The site on coenzyme PQQ synthesis protein D (PqqD) from Actinomycetes poses a problem of mixed chemistry. Aromatic and aliphatic side chains lie among aspartates and arginines, so a binder has to cover greasy surface without stranding charges away from water. The binder here is a nanobody, and both chains are numbered sequentially, without an antibody scheme. All structures and binding outcomes are computed predictions rather than laboratory measurements.

Target: MPDLARLDPAFPPVRPSRHVRATVTDDGAMLLDLRGRGRWYALPASGARWWRHLAAGATADQAAEAVAAHYRIDPTRVRADIQAMVADLLSRGLLEIVGRKRRRWWPW

Starting nanobody: QGQLVESGGGLVQPGGSLRLSCADAGDIYGDRAMAWYRQAPGKERELVARIPFASFIQYADFVKGRFTISRDNAKSTLYLQMNSLKPEDTAMYYCARPKSLVVDPNDKYYWGQGTRVTVSA

In silico complex, binder last:
Amino acid sequence: MPDLARLDPAFPPVRPSRHVRATVTDDGAMLLDLRGRGRWYALPASGARWWRHLAAGATADQAAEAVAAHYRIDPTRVRADIQAMVADLLSRGLLEIVGRKRRRWWPW
Amino acid sequence: QGQLVESGGGLVQPGGSLRLSCADAGDIYGDRAMAWYRQAPGKERELVARIPFASFIQYADFVKGRFTISRDNAKSTLYLQMNSLKPEDTAMYYCARPKSLVVDPNDKYYWGQGTRVTVSA
């Protein structure tokens, strides 16, 4: 069971899916889904920055705070925007919830 | 979730100008893909102008230098400056963007309620 120090309902504990190959630059990110026929997705610079922090081990919330600091934007506004992106990435299987591998077979 | 709110439409004579605005609470970084579309009665919705997250701005062929898309990052607002308006520009004009920061080339954009532009002789 993933009993993280703090679970935020707006940010579940997530990590990049093992089926995703990401190319991240300062101008954006390309996410290639290796499942199936190789569908790809893009993130603008703001989303790419979030992804980079997450991939380096930050929590989703820590990554959101890093984006807010970089752009000097109200963290509340950034968190709301990132929440929508996280939900979208999860629905596409580009992120996975931390700890699912240890718990058993989840059907997704 | 930002809600797209278009404004600036109205009735104008041929040759006139209008400036459309779109408040997008979701583009606080100034790097989000955004577009203007239009739909005349009985016709399909068509692209007018696009700012992709890459640097290049795209315009539909019918624009022919008459319209300029731009954004003001401080206000999180997308604009469409329309000059030399013609009767065939009469349509509902919609601001549009992807539903989140994720860009899927196969997805349809999310768009607002639109603002009406009428160009009558």

The starting design is the first reference, and each mutant is built on the best design so far. In CDR1, Ile28 and Tyr29 lie against target Ile73, Asp31 hydrogen-bonds to target Ala45 and Ser46, and Arg32 pairs with target Asp81. In CDR3, Leu101 and Val102 cover nonpolar surface, while Asp104 and Asp107 meet target arginines.

The first mutant combines Asp31 to Leu with Phe53 to Leu, and it is predicted to bind far worse. In the reference, Asp31 hydrogen-bonds to the backbone of target Ala45 and Ser46, and Phe53 rests on target Ala42 and Pro44. Leucine cannot make those hydrogen bonds, a plausible cost, but the mutant yields no reliable pose to inspect.

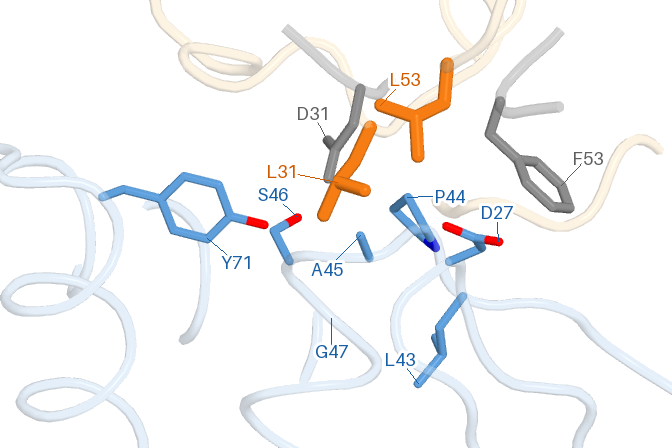
Asp31 to Leu and Phe53 to Leu overlaid on the reference pose near target Pro44, Ala45 and Ser46, with old side chains gray, new ones orange and target residues blue. Dashes in these pictures mark polar contacts in a single prediction; the description keeps to bonds found in a majority of the models.

Once Ile28 to Met is made, the modelled interaction stays about the same. Methionine keeps isoleucine's contacts with target Ile73, Arg77 and Val78 and also reaches Asp81. The extra reach apparently adds little, and Ile28 stays.

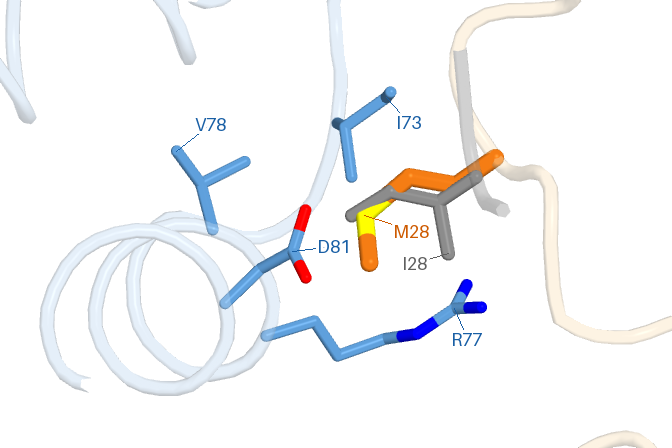
Ile28 to Met beside target Ile73, Arg77, Val78 and Asp81.

Changing Tyr29 to Asn and Phe53 to Trp decreases the binder's predicted affinity. Asparagine gives up the ring's contacts with target Ser46, Tyr71, Ile73 and Asp81. The nanobody shifts, bringing Trp53 onto target Arg77 and binder Phe56 onto target Tyr71 and Ile73, while binder Asp31 loses its bond to target Ala45. Either replacement could drive the shift.

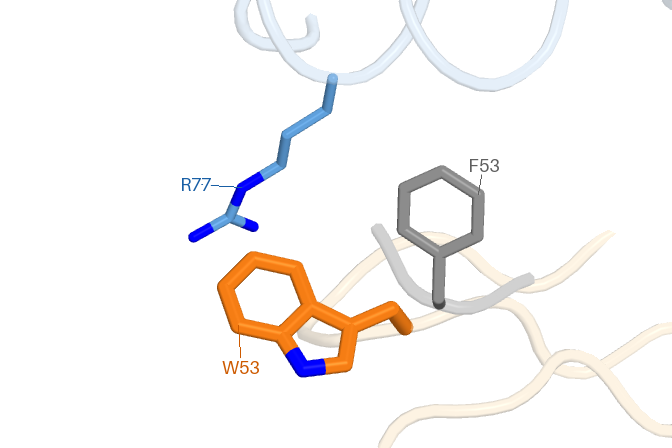
Phe53 to Trp near target Arg77, with the old binder overlaid on the new pose.

With Pro52 to Leu, predicted engagement of the target intensifies. Proline makes no lasting contact, whereas leucine reaches from CDR2 to target Trp40. Covering the indole with an aliphatic side chain probably explains the gain, which comes even though binder Arg32 loses its salt bridge to target Asp81. This mutant becomes the reference.

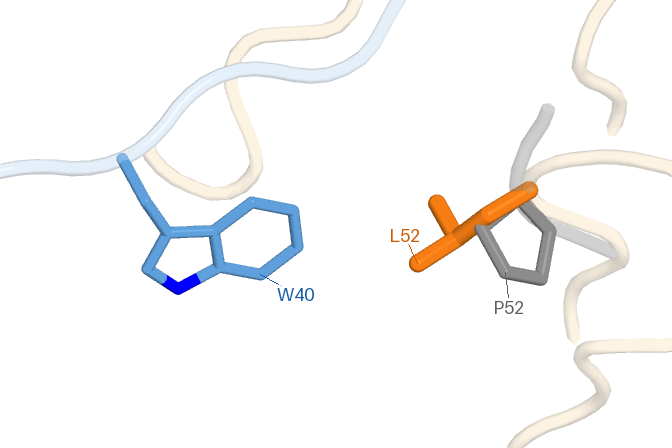
Pro52 to Leu beside target Trp40, with the old binder overlaid on the new pose.

The mutant carrying Tyr29 to Phe, Asp31 to Met and Ala54 to Arg is expected to bind far worse. Met31 touches target Ser46 and Val78 but lacks the carboxylate's hydrogen bonds. Phe29 no longer sits steadily in tyrosine's place, and Arg54 loses alanine's contact with target Asp27. Removing Asp31 may unsettle CDR1, though the three effects cannot be separated.

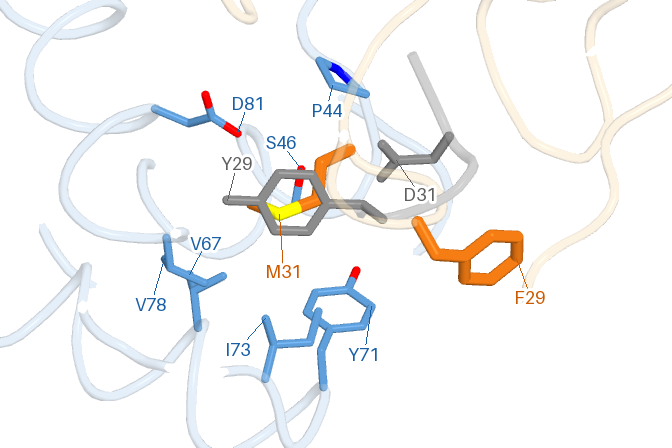
Tyr29 to Phe and Asp31 to Met near target Ser46, Tyr71 and Val78.

After Ile28 to Leu, the computed interaction is essentially preserved. The side chain stays on target Arg77 and trades Ile73 for Asp81, suggesting that this position tolerates nonpolar side chains of several shapes. The reference is unchanged.

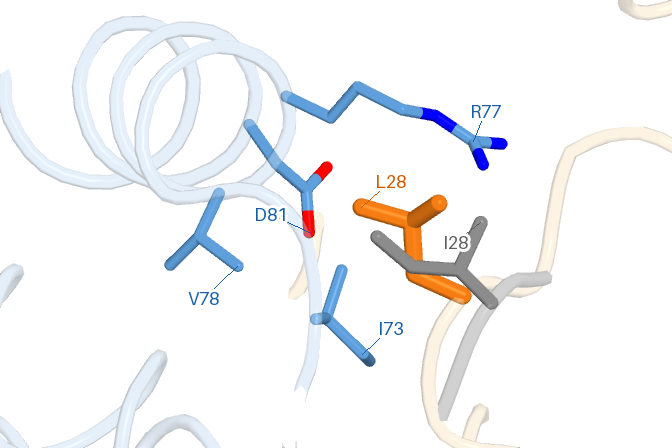
Ile28 to Leu beside target Ile73, Arg77 and Asp81.

Together, Asp31 to Trp, Leu52 to Tyr and Val102 to Tyr sharply decrease predicted affinity. In the reference, Val102 fits among target Tyr41, Leu43, Asp88 and Leu89, and Leu52 covers target Trp40. Three larger rings may crowd the interface while removing Asp31's hydrogen bonds, but no dependable pose emerges to confirm this.

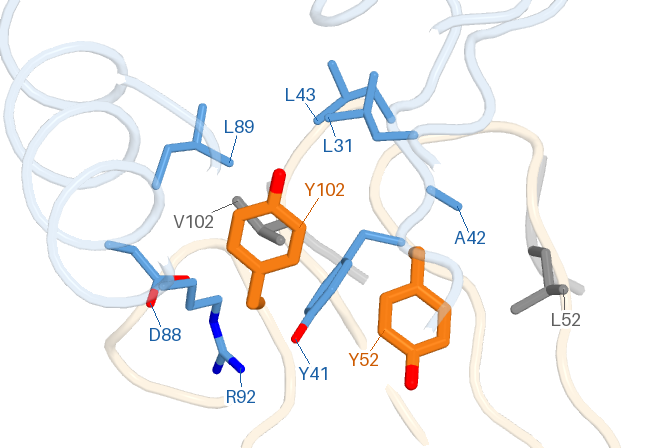
Val102 to Tyr and Leu52 to Tyr near target Tyr41, Ala42, Leu43 and Leu89.

Modelled engagement grows with Tyr29 to Phe and Pro105 to Trp. Phe29 gives up the hydrogen bond to target Asp81 but keeps tyrosine's packing and adds target Val67, so this largely nonpolar patch may suit a ring without a hydroxyl. Trp105 only grazes target Met30 and Trp40, whereas proline rests on Trp40. The contacts point toward Phe29 without isolating it, and both replacements enter the reference.

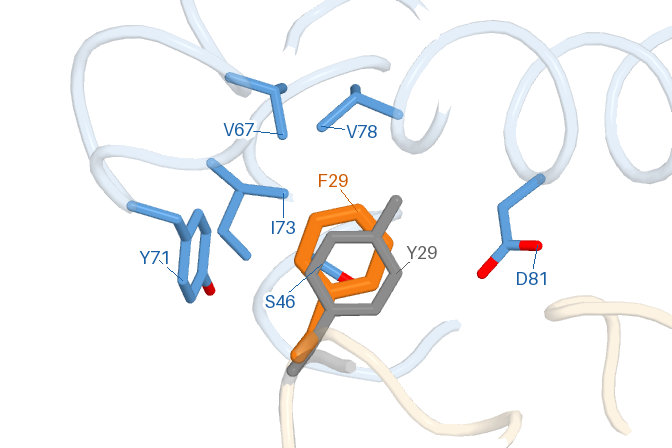
Tyr29 to Phe among target Val67, Tyr71, Ile73 and Val78.

For Phe53 to Lys, Asp104 to Tyr and Asp107 to Ser, the prediction is much weaker binding. The reference has Phe53 on target Asp27 and Gly28, Asp104 paired with target Arg39 and Arg92, and Asp107 also paired with Arg92. Removing both carboxylates plausibly leaves those arginines without partners, although the mutant cannot be placed with confidence.

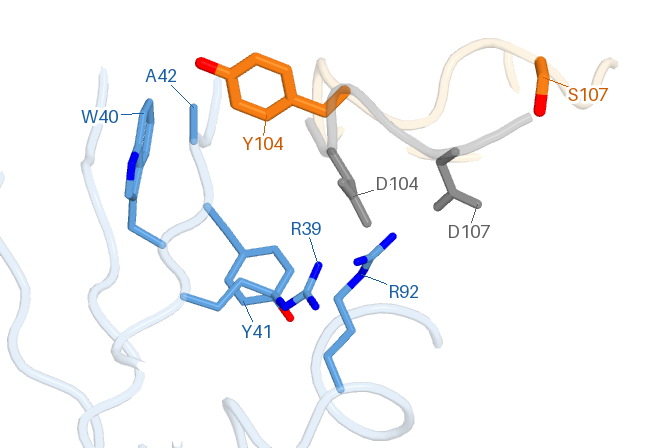
Asp104 to Tyr and Asp107 to Ser near target Arg39, Tyr41 and Arg92.

Once Phe29 to Asp, Leu101 to Val and Asp107 to Ala are made, the predicted interaction is undermined. Val101 keeps leucine's contacts with target Pro44 and Met85, but Asp29 loses all of the ring's packing, and Ala107 cannot pair with target Arg92. A carboxylate facing nonpolar surface and target Asp81 seems the likeliest liability.

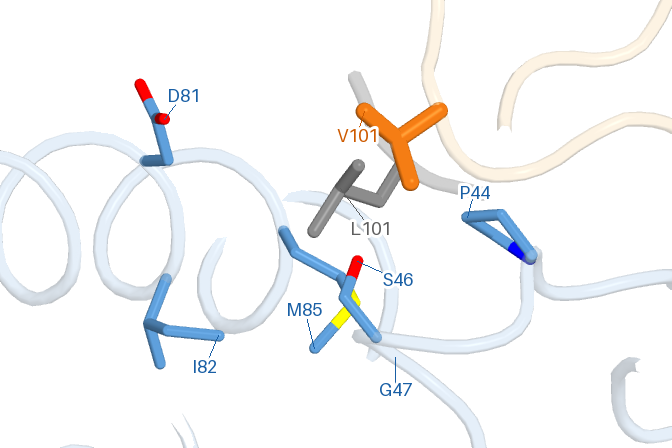
Leu101 to Val near target Pro44, Asp81 and Met85.

Changing Phe29 to Ser and Asp31 to Phe greatly lowers computed affinity. No trustworthy pose results, so the explanation rests on the old contacts: serine is probably too small to cover target Val67, Tyr71 and Ile73, and a phenyl ring cannot replace the hydrogen bonds to target Ala45 and Ser46.

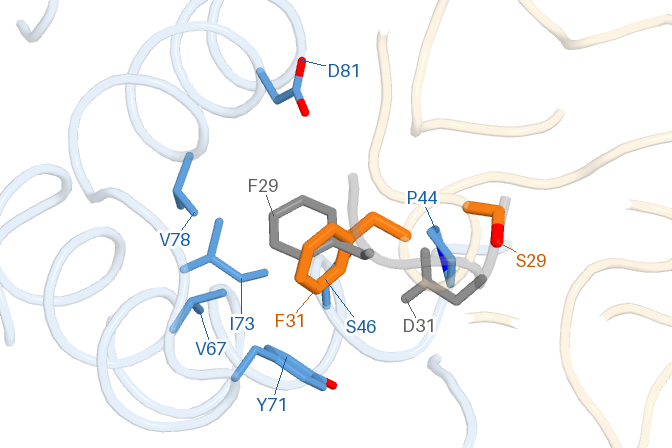
Asp31 to Phe and Phe29 to Ser near target Pro44, Ser46 and Tyr71.

With Phe29 to Ala, Leu52 to Trp and Ser100 to Phe, predicted engagement wanes steeply. The replacements remove the ring at 29, enlarge a side chain lying on target Ala42, and delete the hydroxyl that bonds to target Asp88. Any of these could matter, and the mutant's placement is too uncertain to say which.

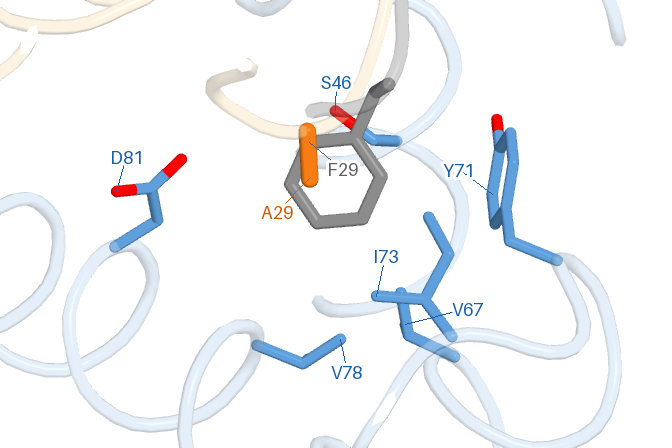
Phe29 to Ala overlaid on the reference pose near target Val67, Tyr71 and Ile73.

The mutant with Leu101 to Trp and Asp104 to Glu is predicted to bind far worse. Trp101 still touches target Pro44 and Met85, and Glu104 keeps both salt bridges, so the local contacts hardly explain the drop. Binder Ser100 loses its hold on target Ala84 and Asp88, which hints that the larger side chains displace the loop.

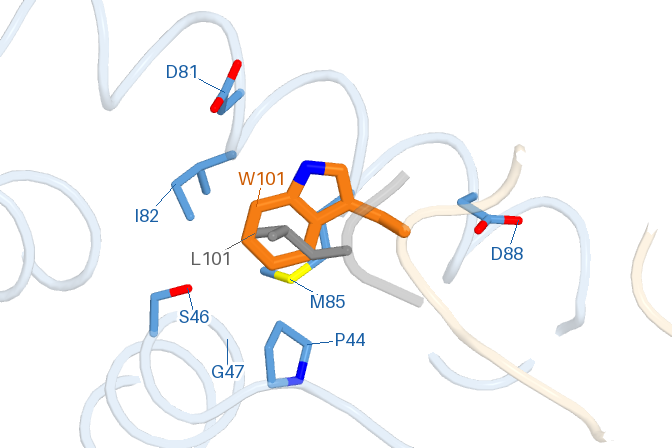
Leu101 to Trp among target Pro44, Asp81, Met85 and Asp88.

Once Ile28 to Leu, Arg32 to Gln and Asp107 to Ala are made, the modelled interaction is strengthened. Leu28 lies on target Ile73 and Arg77, and position 32 only brushes the target before and after. Ala107 gives up a salt bridge to target Arg92 but removes a negative charge close to target Asp88. CDR2 also gains contacts with target Asp27, Ala29 and Trp40. Less repulsion and better seating may both contribute, and all three replacements pass into the reference.

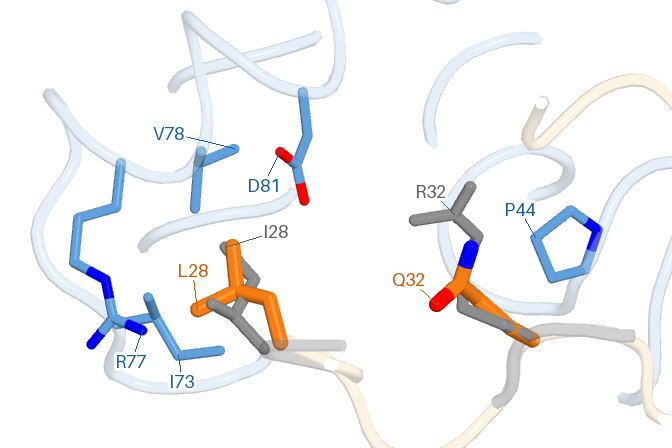
Ile28 to Leu and Arg32 to Gln near target Pro44, Ile73, Arg77 and Asp81.

Combining Gln32 to Arg, Val103 to Thr and Asn106 to Asp decreases expected affinity. Arg32 regains its salt bridge to target Asp81, Thr103 keeps the backbone hydrogen bond to target Ala42, and position 106 has no stable contact either way. These contacts do not explain the loss.

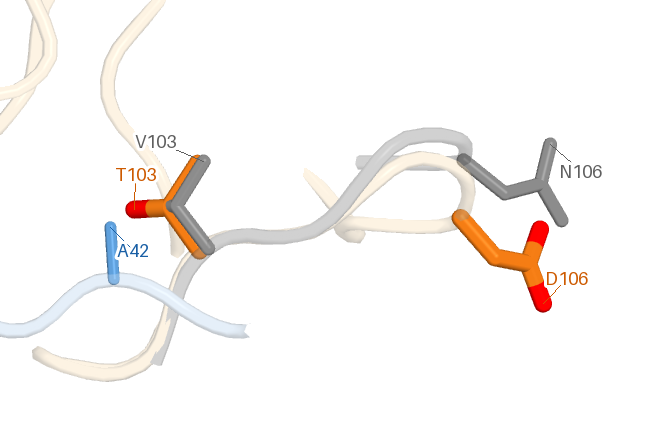
Val103 to Thr and Asn106 to Asp, shown with target Ala42.

Predicted engagement persists about unchanged with Trp105 to Pro and Asn106 to Asp. Position 105 moves its contact from target Arg39 to Trp40, and binder Asp106 and Asp104 both pair with that arginine. The new salt bridges may merely offset the lost packing, and the reference stands.

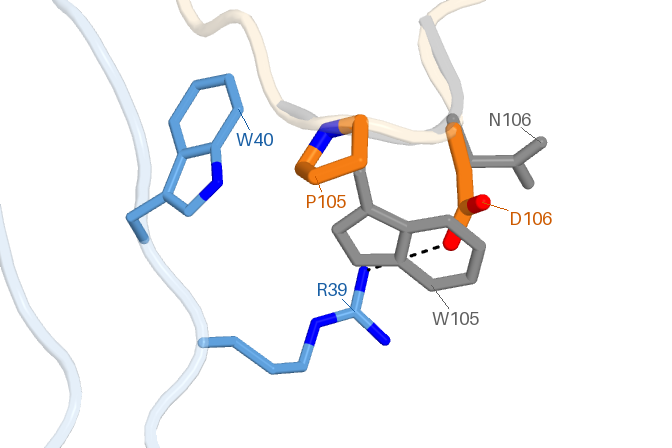
Trp105 to Pro and Asn106 to Asp beside target Arg39 and Trp40.

The best design overall carries Ile28 to Leu, Tyr29 to Phe, Arg32 to Gln, Pro52 to Leu, Pro105 to Trp and Asp107 to Ala. It is predicted to bind far better than the start, with a confidently modelled interface.

Final nanobody: QGQLVESGGGLVQPGGSLRLSCADAGDLFGDQAMAWYRQAPGKERELVARILFASFIQYADFVKGRFTISRDNAKSTLYLQMNSLKPEDTAMYYCARPKSLVVDWNAKYYWGQGTRVTVSA

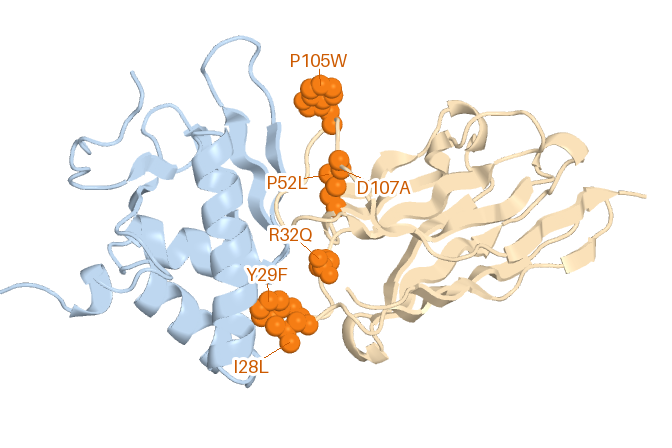
The final complex, with the target pale blue, the binder pale orange and side chains that differ from the start as orange spheres.

In CDR1, the predictions favor an aromatic ring at 29, with phenylalanine covering target Val67, Tyr71, Ile73 and Val78, and aspartate at 31, where it appears to cap the target helix at Ala45 and Ser46. Position 28 accepts isoleucine, leucine or methionine. In CDR2 they favor leucine at 52 against target Trp40 and Ala42, the only gain traced to a single replacement, with Phe53 lying along target Asp27 to Met30.

In CDR3, the favored arrangement has Ser100 bonded to target Asp88, modest aliphatic side chains at 101 and 102, the backbone of 103 paired with target Ala42, and Asp104 facing target Arg92. Salt bridges from binder positions 32, 106 and 107 appear dispensable. The predictions disfavor small or polar residues at 29, loss of Asp31, and bulky rings at 100, 101, 102 or 104, though each warning comes from mutants carrying several replacements.